# Designing a minibinder for bacterial RNA-binding protein S4

The target is bacterial RNA-binding protein S4: MTITSCRIDKWLWAVRIFRTRSLAKEACTKGNVRLNATVAKASSQVKSGDKIAVKLKARSLDLVVLDVLEKRVGASSVVDYCLDVSPPKSTQTALPASRNTAIRDRGAGRPTKRDRRNIDKLRGR

The starting binder is: HMLRTTLRILENIGEIHAAGDPENGPAIARFFADARAHAARNLDLSQRDFDRMMAKHGVPERYHRLYRRYMRAVNRLLRKVRAAMQ

Modelled complex:
């Protein structure tokens, strides 16, 4: 009866990264979700210990899976399943080498926060 | 294996944070490697030992509160590991 994995779209919804499962699935389809550094499908299976990177409108999140679940939990319980390990903000846009735009947006190469508009569409759904 | 998963979490945090701060990356990486080794040996990661390791490796003070939050999450997992060994 103990689950050891679950779909990443369900997990992201369950730990409240996305308000609805459809938004989580859409993020995966747009390539905004990576599981252990690989772009994830909505059906990708997550397990304890996995790394998840999520691109959002205003920022990127780095998450670690503490445990899996299949039901959306209240905000106070999220800390039992999801650890936000995003590094403290120090202008990552200090792009002295701008060449590394692949990790944020393939081909955009922008040094500013213009990418937030695309993430807004993702989050605004 | 719960212990292996817990140690992997420490490894992942260290990797992400060292990459996110190149100036302090080596100190951060050494700290999380030390914390991982400590957790593997003792199945515990007390705040006293954690704070001592942060000081030992020169982890900037601005990270200390955040890393203590990570420590608390890891300790919840380590308690489950210890309980499973009963």
């Amino acid at each position: 009866m103990t689950i050891t994995s679950c779909r990443i779209d369900k997990w992201l919804w369950a730990v409240r990264i996305f308000r609805t499962r459809s938004l989580a699935k859409e993020a995966c389809t747009k390539g905004n979700v990576r599981l252990n550094a690989t772009v994830a499908k909505a059906s990708s299976q997550v397990k304890s210990g996995d790394k998840i990177a999520v691109k959002l409108k205003a920022r990127s999140l780095d998450l670690v899976v503490l445990d899996v679940l299949e039901k959306r939990v209240g905000a106070s319980s999220v800390v039992d399943y999801c650890l936000d390990v995003s590094p403290p903000k120090s202008t990552q846009t200090a792009l002295p080498a701008s060449r590394n735009t692949a990790i944020r947006d393939r081909g955009a190469g922008r040094p500013t926060k213009r990418d937030r508009r695309n993430i807004d569409k993702l989050r605004g759904r | 294996h719960m212990l292996r998963t817990t140690l992997r979490i420490l490894e992942n945090i260290g990797e992400i944070h060292a990459a996110g701060d190149p100036e302090n990356g080596p100190a951060i990486a050494r700290f999380f490697a030390d914390a991982r080794a400590h957790a593997a040996r003792n199945l515990d990661l007390s705040q006293r030992d954690f704070d001592r390791m942060m000081a030992k490796h020169g982890v900037p003070e601005r990270y200390h509160r955040l890393y203590r939050r990570y420590m608390r999450a890891v300790n919840r997992l380590l308690r489950k590991v210890r309980a499973a060994m009963q």

Every structure and binding outcome here is a computed prediction, not a measurement.

## Round 1: R to K at position 8, I to A at position 16

Relative to the start, these substitutions greatly weaken the predicted association. On the binder's first helix, I16 rests against target K51, D62, V85 and P87, whereas A16 only grazes the last two, and the binder shifts. Lost packing likely outweighs any relief from removing R8 beside the target's positive K47.

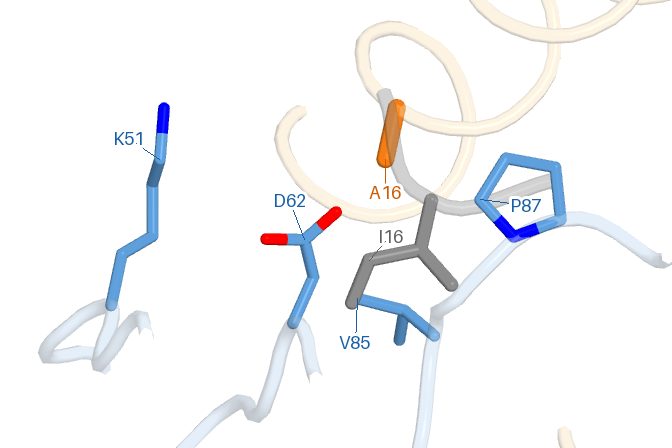
I to A at position 16, with the old side chain gray, the new one orange and target K51, D62, V85 and P87 blue. Here and below, any dashes link polar atoms that lie close in one sampled model; some don't hold up in repeat predictions, and the text doesn't count them.

## Round 2: I to Q at position 9, L to I at position 66

Modelled binding is severely impaired. Binder Q9 keeps target V64 and L66 but trades G49 for a hydrogen bond to V65's backbone. On the fourth helix, binder I66 loses target P88. One new bond may not repay lost nonpolar packing.

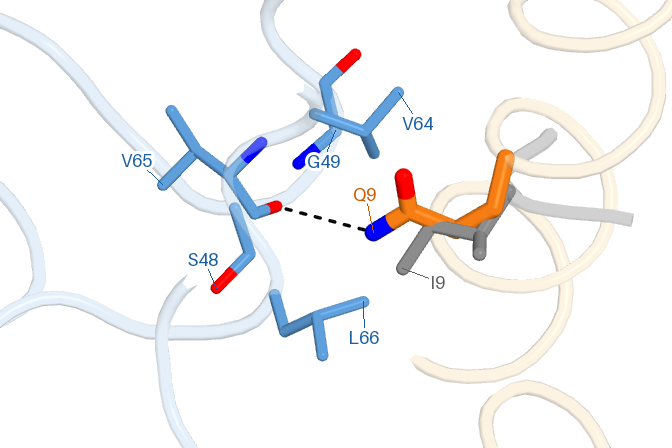
I to Q at position 9, beside target G49, V64, V65 and L66.

## Round 3: Y to W at position 63, R to H at position 76

This variant is predicted to bind far worse. Binder W63 still meets target P88, while H76 loses arginine's salt bridge to target D80. Either the bulkier ring or the histidine could be responsible.

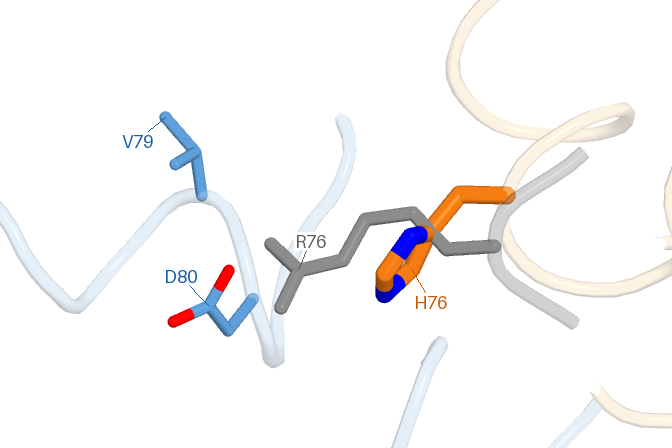
R to H at position 76, near target V79 and D80.

## Round 4: Y to M at position 70, R to L at position 76

The pair brings a large loss in predicted affinity. Binder Y70 covers target L83 and V85 and hydrogen-bonds to D84's backbone; M70 retains only L83. A flexible chain may replace the ring poorly, though L76 also loses the bridge to target D80.

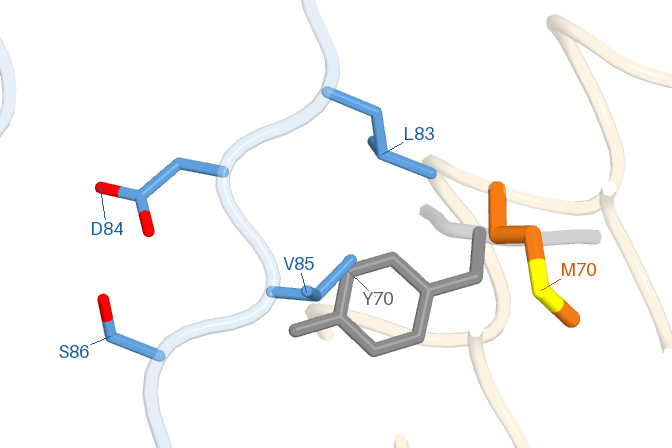
Y to M at position 70, beside target L83, D84 and V85.

## Round 5: T to N at position 5, I to L at position 13, I to Y at position 16

Against the best design so far, the predicted association is far weaker. Binder T5 previously touched target S48, and both isoleucines met target V85. Tyrosine might crowd this surface, but no reliable bound arrangement emerges to show it.

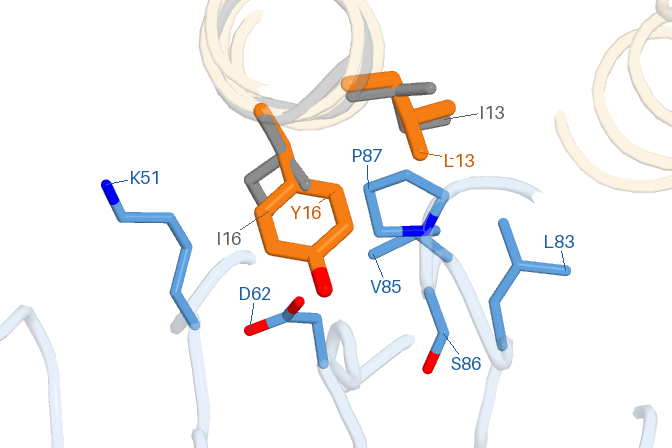
I to Y at position 16 and I to L at position 13, overlaid on the earlier pose near target K51, V85 and P87.

## Round 6: N to Q at position 12, Y to A at position 70

Computed binding is impaired. Binder Q12 preserves asparagine's contacts with target G49 and K51, but A70 only brushes target L83, and the binder repositions. The missing ring is the likelier cause.

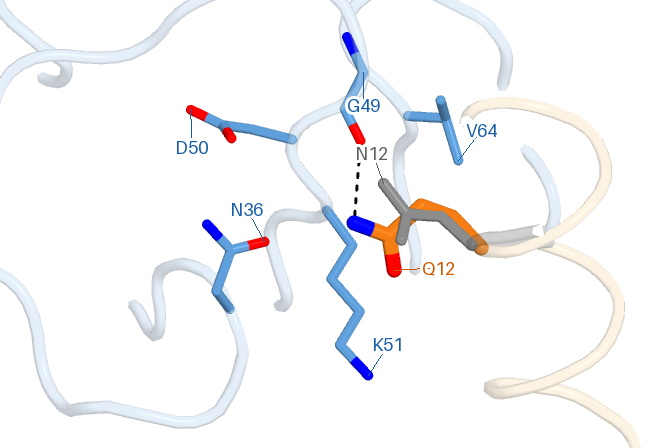
N to Q at position 12 near target G49 and K51, with the old binder overlaid on the new pose.

## Round 7: R to Y at position 8, Y to F at position 70

This variant is expected to bind far worse. Binder Y8 leans on target G49, while F70 keeps target L83 and V85 but lacks the hydroxyl that bonded to D84. The pose moves, and neither substitution can be blamed alone.

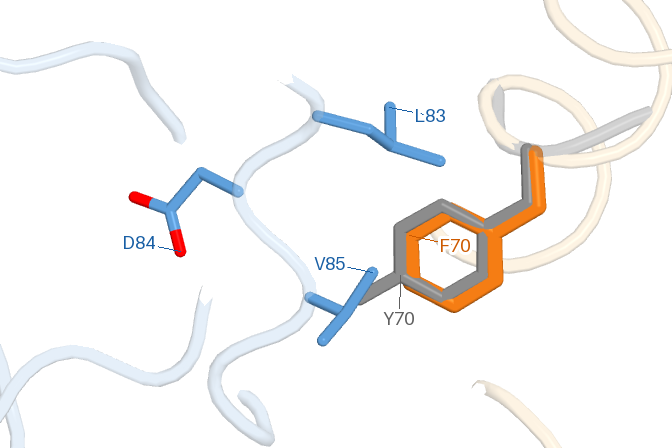
Y to F at position 70 near target L83, D84 and V85, with the old binder overlaid on the new pose.

## Round 8: R to M at position 8, E to A at position 15

Predicted affinity falls. Binder M8 removes a positive charge near target K47 and touches G49, but A15 gives up the salt bridge to target K51. That charge pair may matter more than the new packing.

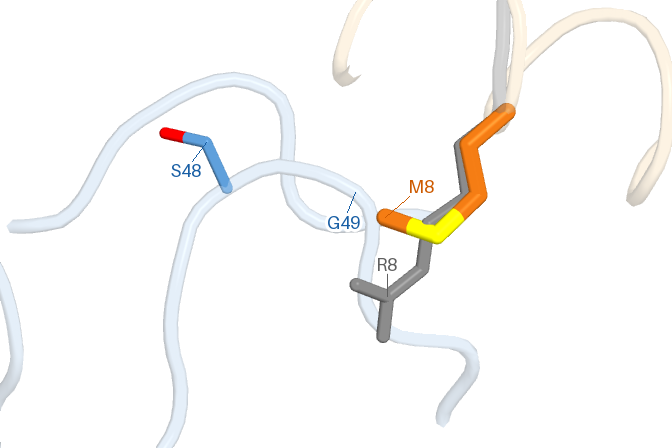
R to M at position 8 near target S48 and G49, with the old binder overlaid on the new pose.

## Round 9: E to D at position 11, R to E at position 76, L to V at position 77

Together these strengthen the predicted association, and all three carry forward. The contacts don't explain why: binder position 11 still has no stable partner, and 77 still skims target L66. E76 loses the bridge to target D80, so that bridge appears dispensable.

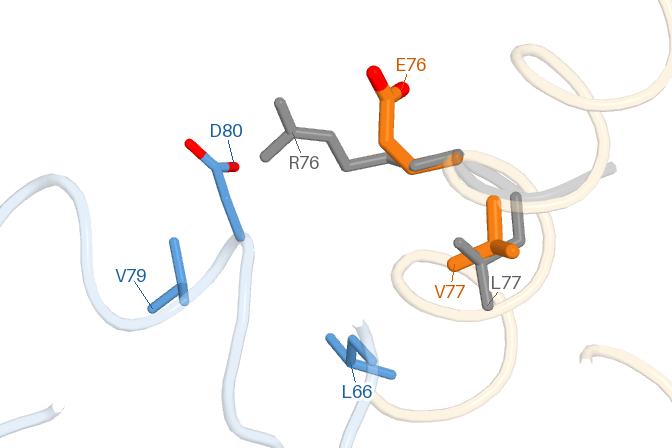
R to E at position 76 and L to V at position 77, near target L66, V79 and D80.

## Round 10: N to R at position 12, V to W at position 77

Modelled binding suffers badly against the new best design. Binder R12 adds a hydrogen bond to target N36, and W77 presses against target L66 and bonds to its backbone. However, binder A73 loses target L83, suggesting that added bulk disturbs the neighbouring fit.

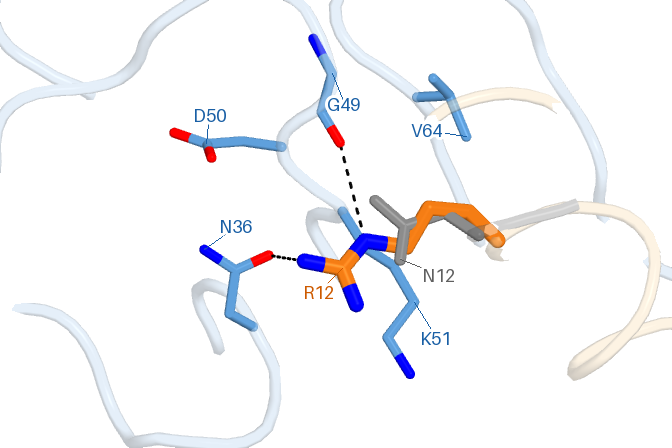
N to R at position 12, beside target N36, G49 and K51.

## Round 11: I to V at position 16, Y to F at position 70

The variant is predicted to bind worse. Both residues keep their packing partners, and binder Y70 already lacks its bond to target D84 in the best design so far. The contacts leave the decline unexplained, though smaller side chains may fit less snugly.

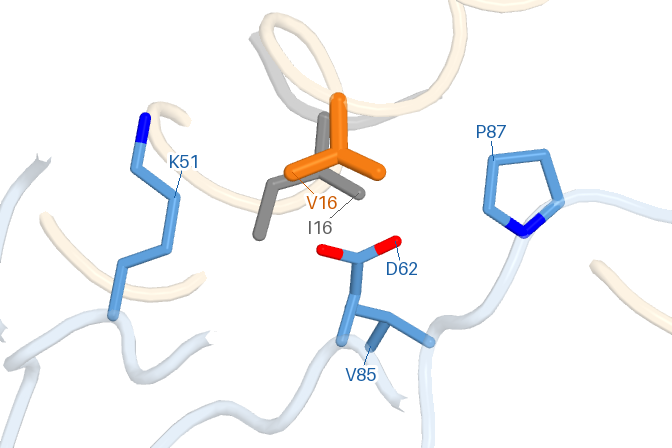
I to V at position 16, among target K51, D62, V85 and P87.

## Round 12: N to T at position 12, I to T at position 16, Q to E at position 47

Predicted affinity drops sharply. Binder T12 loses the bond to target G49's backbone. T16 hydrogen-bonds to target K51, which loses its bridge to binder E15, perhaps a poor exchange. Binder position 47, on the third helix, has no lasting contact either way.

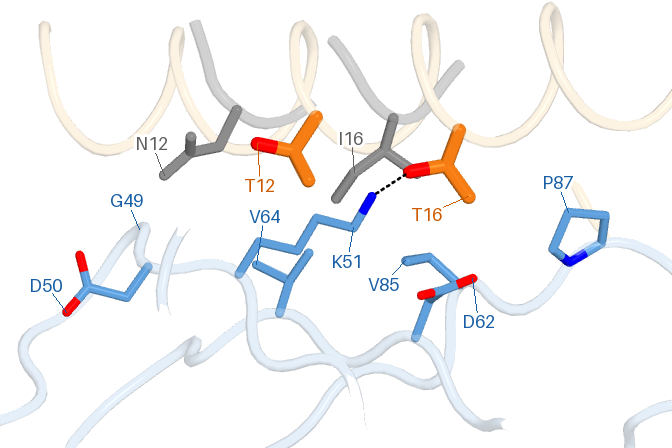
I to T at position 16 and N to T at position 12, near target G49, K51 and V85.

## Round 13: H to Q at position 17, Y to F at position 67

These substitutions strengthen the computed association, and both are kept. Binder Q17 retains histidine's bond to target V85's backbone while releasing P87, and binder I13 gains target L83. Position 67 has no stable target contact, so any contribution is probably indirect.

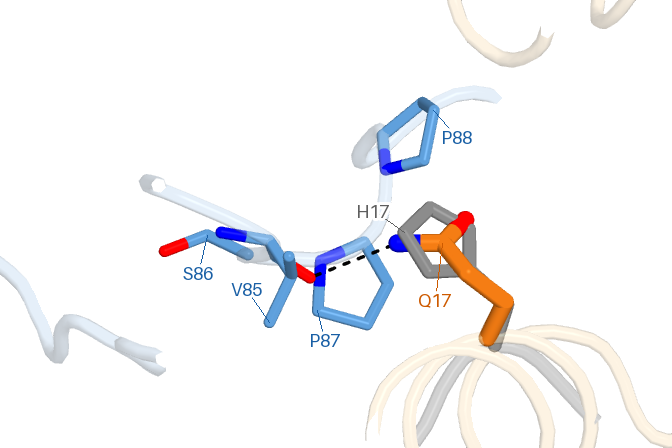
H to Q at position 17 near target V85 and P87, with the old binder overlaid on the new pose.

## Round 14: Y to L at position 70, A to F at position 73

Predicted binding is greatly impaired, and the binder cannot be placed reliably. Its Y70 and A73 previously shared target L83. Moving the ring along the helix may spoil that pairing of large and small.

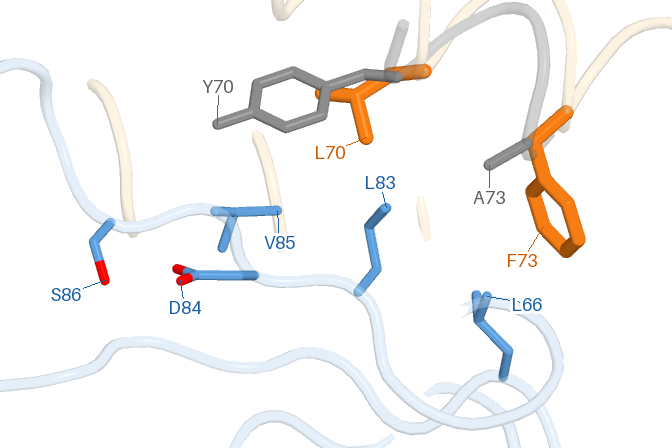
Y to L at position 70 and A to F at position 73, near target L66, L83 and V85.

## Round 15: Q to L at position 17, R to L at position 65, Y to T at position 70

This variant is expected to bind much worse. Binder L17 cannot hydrogen-bond to target V85, T70 keeps only target L83, and position 65 stays unengaged. As the binder shifts, its R8 loses bonds to target N36 and D50. Several losses probably add up.

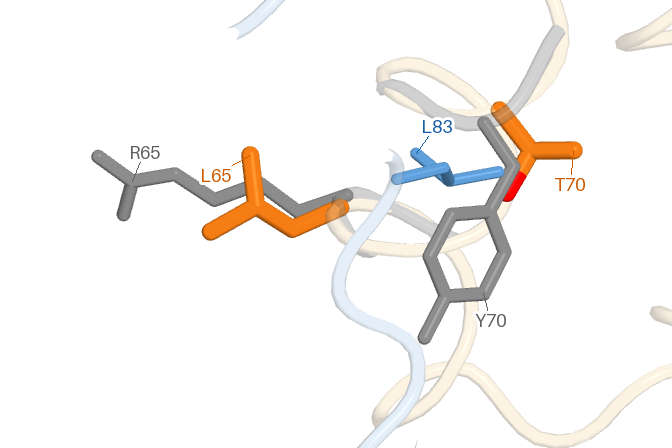
Y to T at position 70 and R to L at position 65 with target L83, the old binder overlaid on the new pose.

## Round 16: A to V at position 39, V to L at position 77

Predicted affinity rises, and both substitutions carry forward. The restored binder L77 lightly touches target L66, which V77 no longer reached, and binder I9 regains target G49. Position 39, on the second helix, makes no steady contact but might influence the fold. Neither change is tested alone.

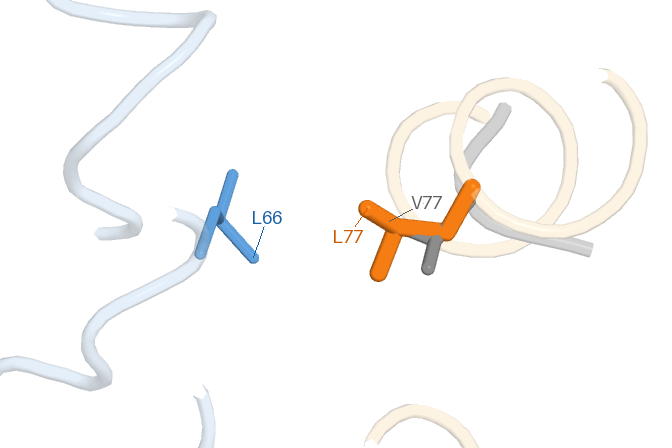
V to L at position 77, beside target L66.

## Round 17: R to S at position 62, L to M at position 66

The predicted association is essentially unchanged, so neither is kept. Binder M66 meets target P88 as leucine did. S62 loses a faint touch on target T91, while binder D21 gains a salt bridge to target K89, with no evident net benefit.

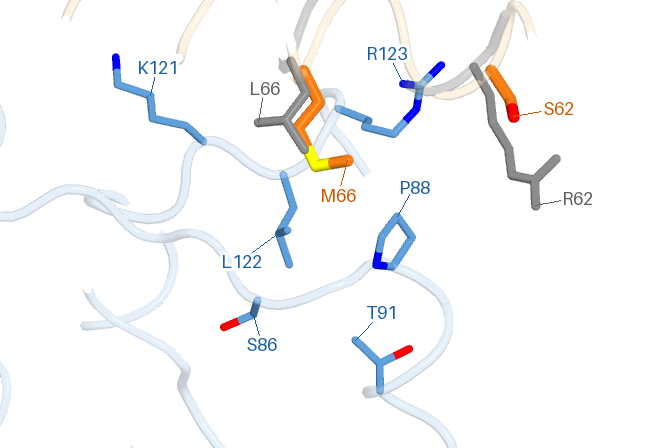
L to M at position 66 and R to S at position 62, near target S86, P88 and T91.

## Round 18: I to Y at position 9, R to K at position 65

The variant is predicted to bind far worse and yields no trustworthy pose. Binder I9 nestled among target G49, V64 and L66, while R65 had no stable partner. An oversized ring at position 9 is the likelier problem.

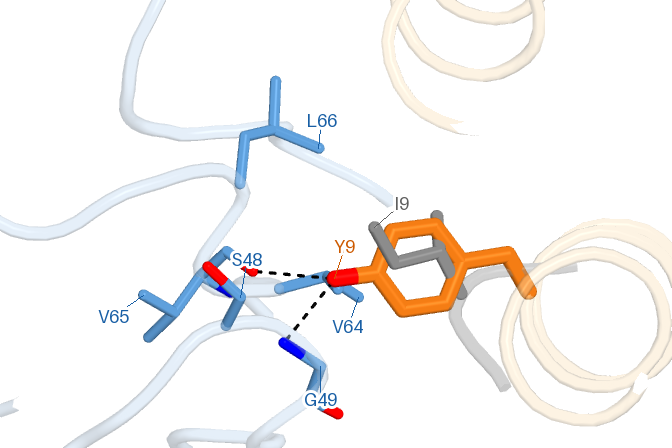
I to Y at position 9, beside target G49, V64 and L66.

## The resulting design and what the target wants

The overall best design comes from round 16: HMLRTTLRILDNIGEIQAAGDPENGPAIARFFADARAHVARNLDLSQRDFDRMMAKHGVPERYHRLFRRYMRAVNELLRKVRAAMQ

It is predicted to bind far better than the start, through a confidently modelled interface. Its new residues are D11, Q17, V39, F67 and E76; only Q17 steadily contacts the target.

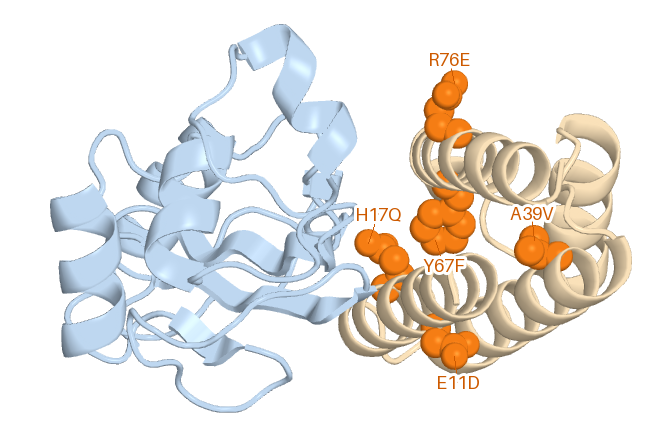
The final complex, with the target pale blue, the binder pale orange and side chains that differ from the start as orange spheres.

The predictions favor two helices laying nonpolar side chains across the target's strands. Binder I9 covers target G49, V64 and L66, and I16 spans target K51, D62, V85 and P87. Binder Y70 lies on target L83 and V85, joined at L83 by I13 and a small A73. Binder Y63 and L66 meet target P88, with methionine apparently tolerated at 66.

Around this core, they favor polar partners: binder N12 and Q17 for the backbone of target G49 and V85, E15 for target K51, and R8 for target N36 and D50.

They disfavor shrinking position 16, placing polar or aromatic residues at 9 or 16, replacing Y70, and adding large rings at 73 or 77. Because substitutions always come in groups, each preference remains an inference.